# Side-chain chemistry at a minibinder interface with a Bacillus SLH domain protein

The site considered here, on an SLH domain-containing protein from Bacillus, poses a problem of mixed chemistry. Small aliphatic side chains and a tyrosine line a helix flanked by arginines, and a further nonpolar patch lies near the N-terminus of the chain shown. A binder has to cover hydrocarbon while accommodating the charged and hydrogen-bonding groups beside it. Every structure and outcome below is computed, and nothing about binding has been measured.

Target sequence: MAGNKIINGYGNGYFGANDNLTREQLVAVLYKSLSLPDTSDNPFTDINDSPFKKEILSLTKSGIFSVNGEKTFNPKNTATRAEIAVVLTKAFNLKIKANYEFNDMKDHWANEYVKALYSNGIASGTGNKNFNSGANVSRAEMAVFLYRAINLNPNFVPKPI

Starting minibinder, 63 residues: SRFAGMTRREREEYIRFLERELAELQMYFADLVSKGKANSALGTLIKEAIAEYEQMLRELRAM

Structure prediction before any mutation:
């Protein structure tokens, strides 16, 4: 893992702002990669115009996304690395295989999900033992994460960060 | 260039990093092809990622 900003910033809006993944695009890819039941139950106020409404509802019913107090999904917002960690952990029922923590994740609300991703070999840090949880996720990063989650290696042995 | 301001050492390090990442993506795509999944949602996403990294390498190598 390279340890400087230039090497670790390649998908984070520095080199490809048009490559950032929106939350509804994340949903579309996950839905096509999973076999989840559909539902018409719509708890959200802001998805009627989304081309991915069906997919959003299916993933939410399945527990991969939750309903916030405002009952908004925010389909056009970009997805963060913290959000990807939550979504992949829930979608693939990931367990923490080793309790290794990034320097910038102490007391962070997503810490346990990031441990699940790392200890299963799905995500690496961004250098200097950091995860960079607030960074936007590029299409390239999501492709790598999703491939690794779908093709999870049960014999993977996590190493300390 | 979006890479203006890099030193030669930083550019060389980033080229090597992108080359490793591109090789990994190409291996993933070959696996999907062998499974008949080249045109799946994941296959499409990987193809897009490969194209972006190839473009970045062309830009960095031209500097």
């Amino acid at each position: 893992m390279a340890g400087n900003k230039i090497i670790n910033g390649y998908g984070n809006g520095y080199f490809g702002a048009n490559d950032n993944l929106t939350r509804e695009q994340l949903v579309a890819v996950l839905y096509k990669s999973l076999s989840l039941p559909d539902t018409s139950d719509n708890p959200f106020t802001d998805i009627n115009d989304s081309p991915f409404k069906k997919e959003i509802l299916s993933l939410t019913k399945s527990g991969i996304f939750s309903v916030n107090g405002e009952k908004t999904f925010n389909p056009k917002n970009t997805a963060t690395r913290a959000e990807i960690a939550v979504v992949l952990t829930k979608a693939f029922n990931l367990k923490i295989k080793a309790n290794y923590e990034f320097n910038d994740m102490k007391d962070h609300w997503a810490n346990e999900y990031v441990k699940a991703l790392y200890s299963n070999g799905i995500a690496s840090g961004t250098g200097n033992k950091n995860f960079n949880s607030g960074a936007n996720v590029s299409r390239a990063e999501m492709a790598v994460f999703l491939y690794r989650a779908i093709n999870l290696n049960p014999n993977f042995v996590p190493k300390p960060i | 260039s979006r890479f203006a301001g890099m030193t030669r050492r930083e550019r060389e390090e980033y080229i090597r990093f992108l080359e490793r990442e591109l090789a990994e993506l190409q291996m993933y795509f070959a696996d999907l092809v062998s499974k008949g999944k080249a045109n799946s949602a994941l296959g499409t996403l990987i193809k897009e990622a490969i194209a972006e990294y190839e473009q970045m390498l062309r830009e960095l190598r031209a500097m």

The binder presents two helices. The first runs from target Ile6 and Ile7 to target Val144, Tyr147 and Arg148, and the second lies against target Val29, Lys32 and the stretch from Arg139 to Tyr147. Each mutant is compared with the template, meaning the best design so far, and mutations always refer to the binder.

## The N-terminal patch and the surface around target Ala140

The first mutant combines M6E and A49M, and predicted binding is essentially unchanged. In the binder's opening loop, Met6 grazes target Ile6, whereas Glu6 rests on target Tyr10. On the second helix, Met49 keeps the alanine's contact with target Ala140 and adds Arg139. The pose shifts, however, and binder Leu25 and Leu45 lose target Val144 and Met142, respectively. Gains and losses may cancel, and neither mutation is kept.

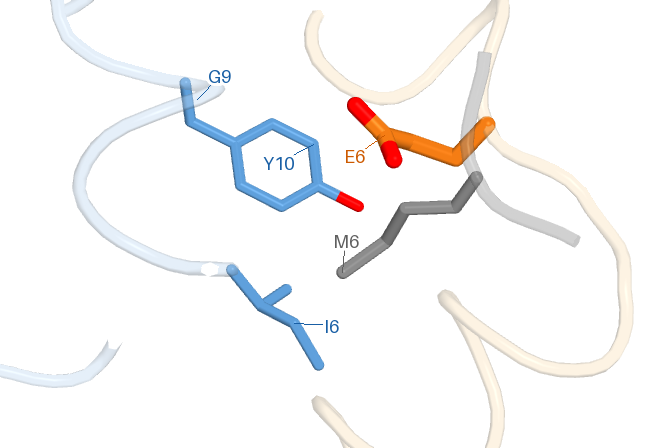
M6E beside target Ile6, Gly9 and Tyr10, with the old side chain in gray, the new one in orange and target residues in blue. Here and below, any dashes link polar atoms that lie close in one sampled model; only those that persist from model to model count as bonds in the text.

With Y14L and E21W, both on the first helix, the modelled interface improves. Binder Glu21 has no stable partner, but Trp21 lies across target Ala140, Glu141 and Val144. Binder Leu14 meets target Ile7, where the tyrosine it replaces covers Ile6 and Phe15. Burial of the broad indole ring is a plausible source of the gain, although the two mutations are not tested apart. Both enter the template.

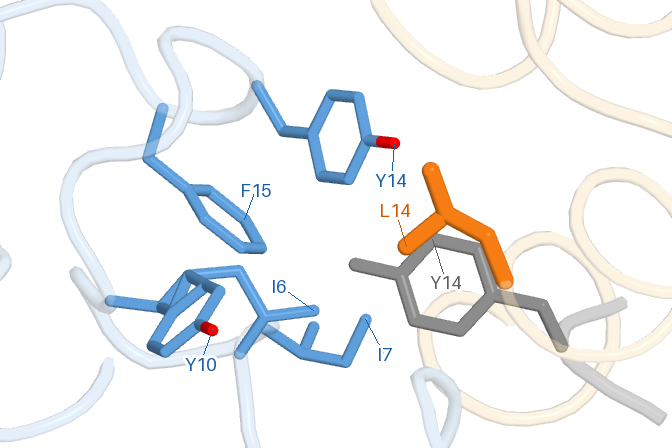
Y14L with target Ile6, Ile7, Tyr10, Tyr14 and Phe15.

The F17H mutant is predicted to bind better and becomes the template. Either ring at this first-helix position sits against target Ile7, so the contacts do not explain the difference. A smaller, more polar ring may simply suit a location that is only partly buried.

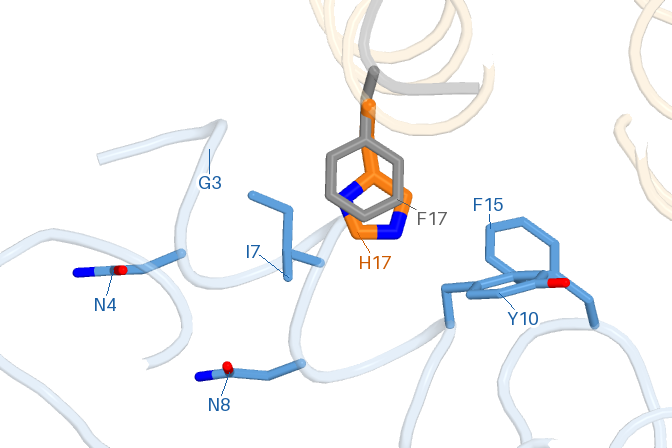
F17H among target residues including Asn4, Ile7 and Asn8.

When L14E is paired with Y53D, the modelled interface deteriorates. Binder Leu14 only skims target Ile6 and Phe15 in this template, and Glu14 is similarly loose beside Gly9 and Tyr10. On the second helix, Tyr53 leans on target Tyr10 and Ala140, whereas Asp53 scarcely reaches Ala140. Lost aromatic packing could be responsible, as could the added negative charge at either position. The template is retained.

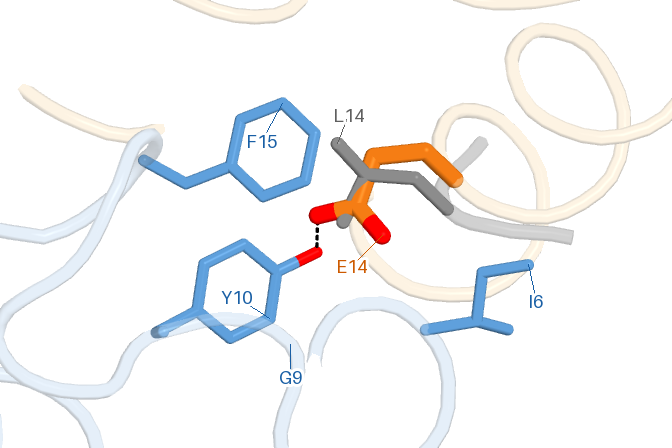
L14E near target Ile6, Gly9, Tyr10 and Phe15.

L25D, in the middle of the first helix, is predicted to bind far worse and is discarded. Leucine lies against target Val144, which the shorter aspartate hardly touches. The pose shifts: binder Trp21 loses target Ala140 and Glu141, while binder Met6, Glu10 and Glu13 pick up target Tyr10. A carboxylate is costly to strip of water, and this nonpolar surface probably offers nothing in return.

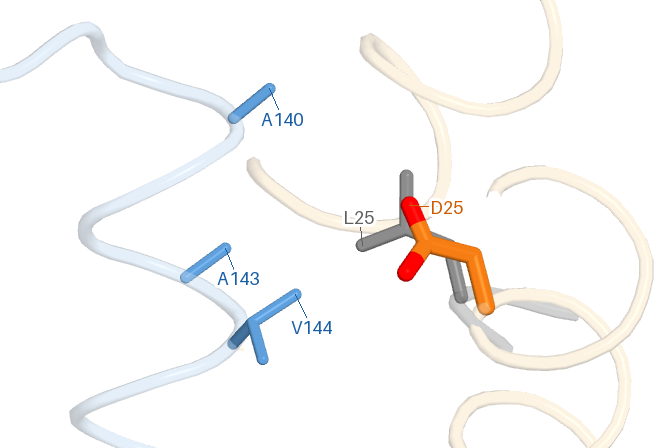
L25D facing target Ala140, Ala143 and Val144.

## The surroundings of target Tyr147

The modelled interface deteriorates sharply with D31F. Asp31, late in the binder's first helix, both touches target Tyr147 and forms a hydrogen bond with it. The mutant yields no reliable binding geometry, so its contacts cannot be described. A phenyl ring cannot make that hydrogen bond, which may contribute to the loss, and aspartate stays.

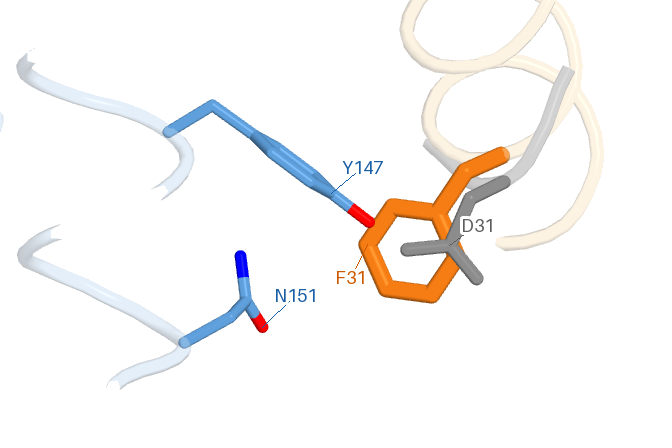
D31F with target Tyr147 and Asn151.

L42M, on the second helix, is predicted to bind much worse. Leu42 nestles against target Ala143, Leu146 and Tyr147; methionine keeps Leu146 and Tyr147 but exchanges Ala143 for Ile150. Both side chains are hydrophobic, so shape is the likelier cause, with branched leucine filling space near Ala143 that the flexible methionine leaves open. The contact change is modest for so large an effect. Leucine is retained.

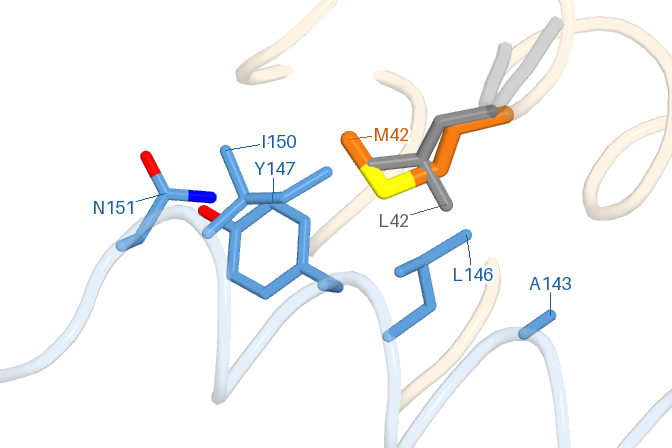
L42M beside target Ala143, Leu146, Tyr147 and Ile150.

Combining Y28F with L45W makes the modelled interface worse. Without its hydroxyl, binder residue 28 still covers target Val144 and Tyr147 but loses its hydrogen bond and packing with Arg148. On the second helix, Trp45 preserves the leucine's contacts with target Val29, Arg139, Met142 and Ala143, and extends to Leu21 and Gln25 as the pose shifts. Either the missing bond or the added bulk could be at fault, and neither mutation is carried forward.

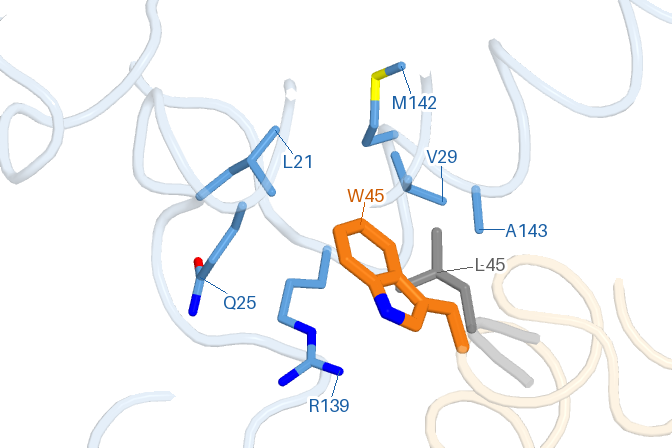
L45W among target Leu21, Gln25, Val29, Arg139, Met142 and Ala143.

For K35M, at the end of the first helix, the prediction is weaker binding. Lys35 only brushes target Asn151 in the template, although they share a hydrogen bond in the starting model, and methionine finds no lasting partner. The lysine, which is kept, may supply an intermittent polar contact or be better suited to solvent.

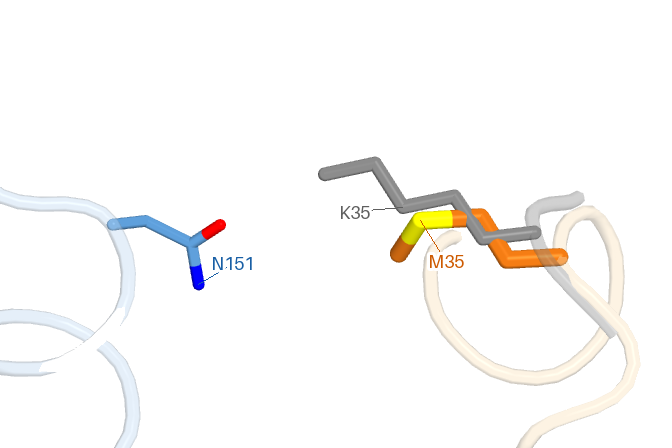
K35M next to target Asn151.

D31E causes the modelled interface to deteriorate and is not adopted. Glutamate retains the charge and the hydrogen bond to target Tyr147, but no longer packs against that residue. The extra methylene seems to spoil a close fit, suggesting that length matters here as well as the carboxylate.

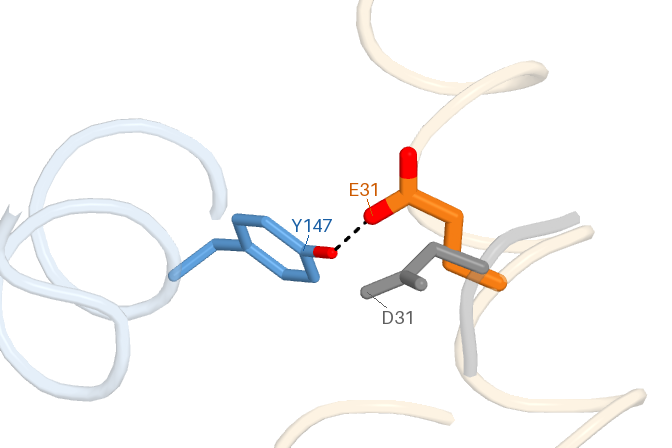
D31E alongside target Tyr147.

## The centre and margins of the two-helix face

The E10V mutant is predicted to bind worse. Glutamate and valine, early in the first helix, both rest on target Ile6, and the contacts offer no explanation. Valine's lower helix propensity is one possibility, as is the removal of a negative charge among the binder's nearby arginines. Glutamate remains.

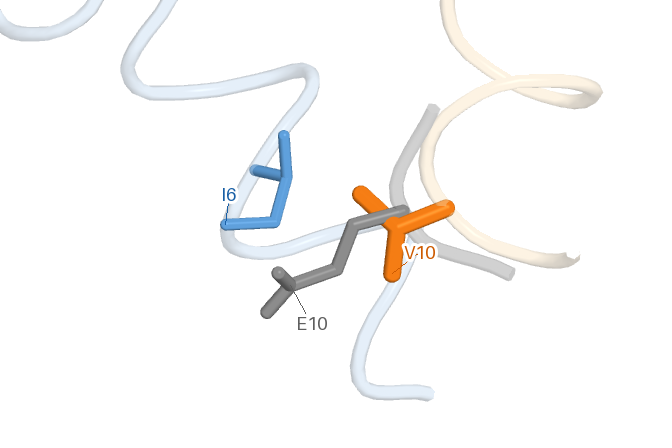
E10V beside target Ile6.

With I46F, on the second helix, the modelled interface improves. Ile46 makes only glancing contact with target Ala143, whereas Phe46 settles against Ala143, Val144 and Tyr147. The ring appears to fill nonpolar space above the small alanine that isoleucine cannot reach, and it does so without costing contacts elsewhere. This mutation joins the template.

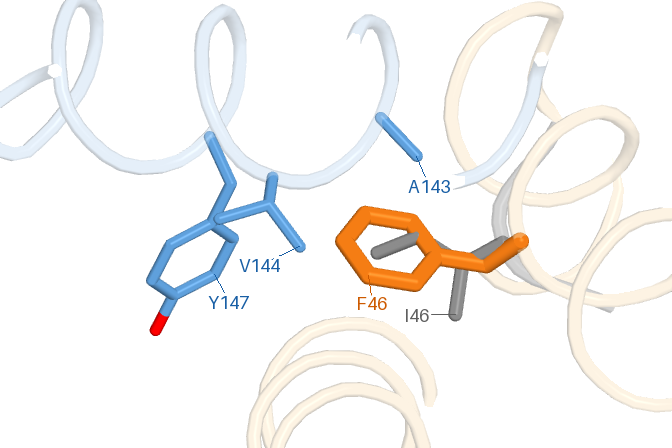
I46F with target Ala143, Val144 and Tyr147.

H17L and L32F together lower predicted binding. Their immediate partners are unchanged, with binder residue 17 on target Ile7 and binder residue 32 on target Tyr147. Elsewhere, binder Trp21 loses target Glu141 and binder Leu42 loses target Tyr147. The larger Phe32 may crowd its neighbours, or histidine may again be preferable to a nonpolar residue at 17. The pair cannot distinguish these explanations and is set aside.

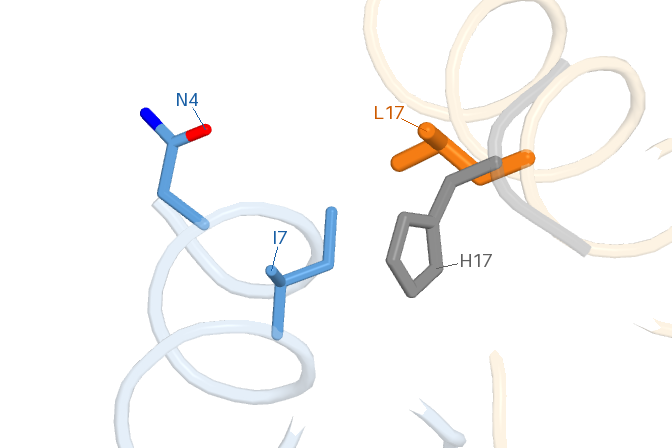
H17L near target Asn4 and Ile7.

On introducing A49L, the modelled interface deteriorates. Leucine touches target Arg139 and Ala140, as alanine does in this template, but neighbouring contacts suffer: binder Leu45 loses target Arg139 and Met142, and binder Phe46 loses target Val144. New contacts, including a salt bridge from binder Glu52 to target Arg139, do not compensate. Branched leucine may act as a wedge where the flexible methionine, tried earlier alongside M6E, is tolerated. Alanine is kept.

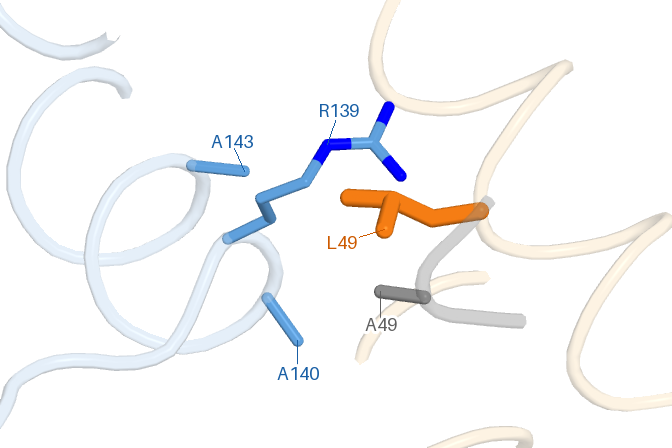
A49L facing target Arg139, Ala140 and Ala143.

E13R leaves predicted binding about the same, and the template stands. Glu13, on the first helix, lies just within reach of target Gly3, and arginine is equally tenuous beside target Asn8. Binder His17 loses target Ile7 at no evident net cost. Tolerance of a charge reversal suggests a largely exposed position.

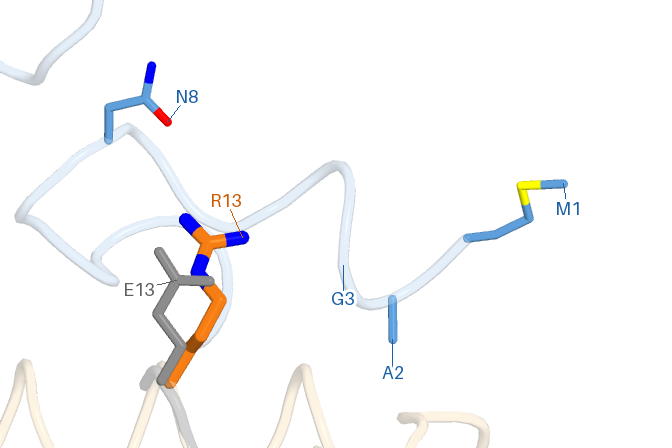
E13R with target Met1, Ala2, Gly3 and Asn8.

The D31W mutant is predicted to bind far worse and is rejected. Tryptophan still lies against target Tyr147, but the aspartate's hydrogen bond is gone. Taken with the phenylalanine and glutamate mutants, this implies that the position favors a short hydrogen-bond acceptor, for which aromatic surface is a poor substitute.

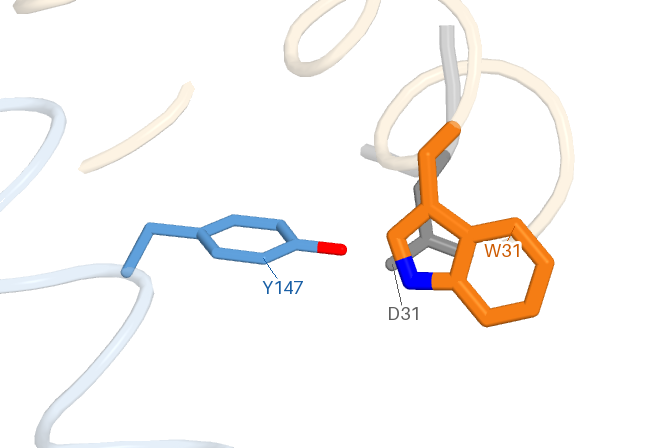
D31W next to target Tyr147.

With E13K, the modelled interface is of much the same quality. A faint contact with target Gly3 gives way to an equally faint one with target Ile7. As with arginine, the sign of the charge seems to matter little here, and the template keeps its glutamate.

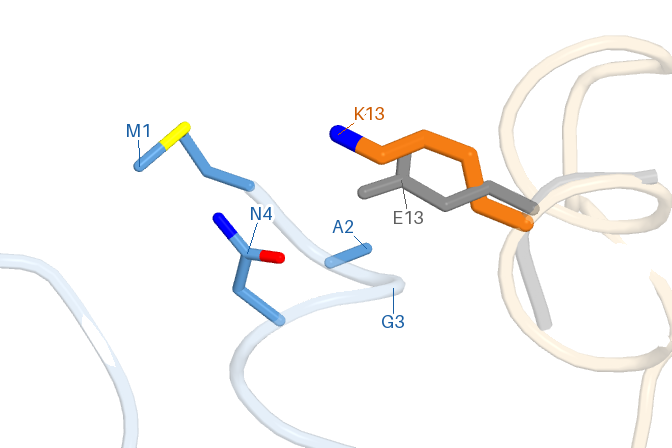
E13K near target Met1, Ala2, Gly3 and Asn4.

## The interface as a whole

The best design carries Y14L, F17H, E21W and I46F. It is predicted to bind far better than the starting minibinder, and its interface is modelled with confidence.

Final sequence: SRFAGMTRREREELIRHLERWLAELQMYFADLVSKGKANSALGTLFKEAIAEYEQMLRELRAM

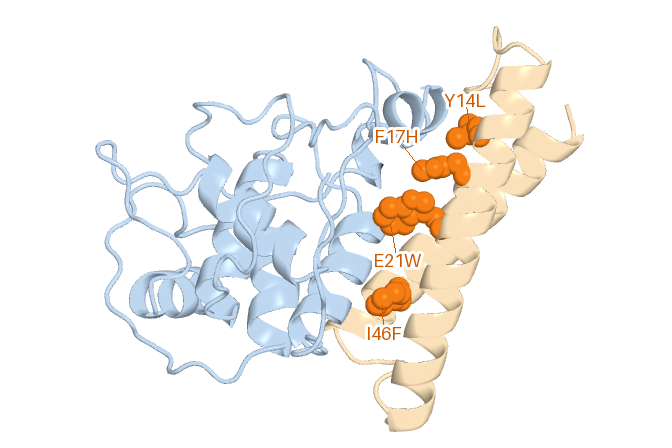
The whole final complex, with the target in pale blue, the binder in pale orange and side chains that differ from the start as orange spheres.

The predictions favor a closely fitted nonpolar cover over the target helix from Ala140 to Tyr147. On the binder, this means an aromatic ring at 46, leucine in preference to methionine at 42, and a hydrophobic residue at 25, whose leucine rests on target Ala140 in the final model. Binder Trp21, Leu32 and Leu45 complete the cover, although each is tested only in a double mutant, and a small residue at 49 appears to leave room for its neighbours.

Around this core, the models favor well-placed polar groups. The clearest case is binder Asp31 against target Tyr147. Binder Tyr28 hydrogen-bonds to target Arg148, while binder Glu24 and Glu48, neither of them varied, form salt bridges with target Arg148 and Arg139, respectively. At the binder's margins, His17, Glu10 and Lys35 are preferred to the nonpolar alternatives tried, and position 13 accepts either charge. The changes to avoid, on these predictions, are a carboxylate at 25, a longer or aromatic side chain at 31, and added bulk that loosens neighbouring contacts, as leucine does at 49.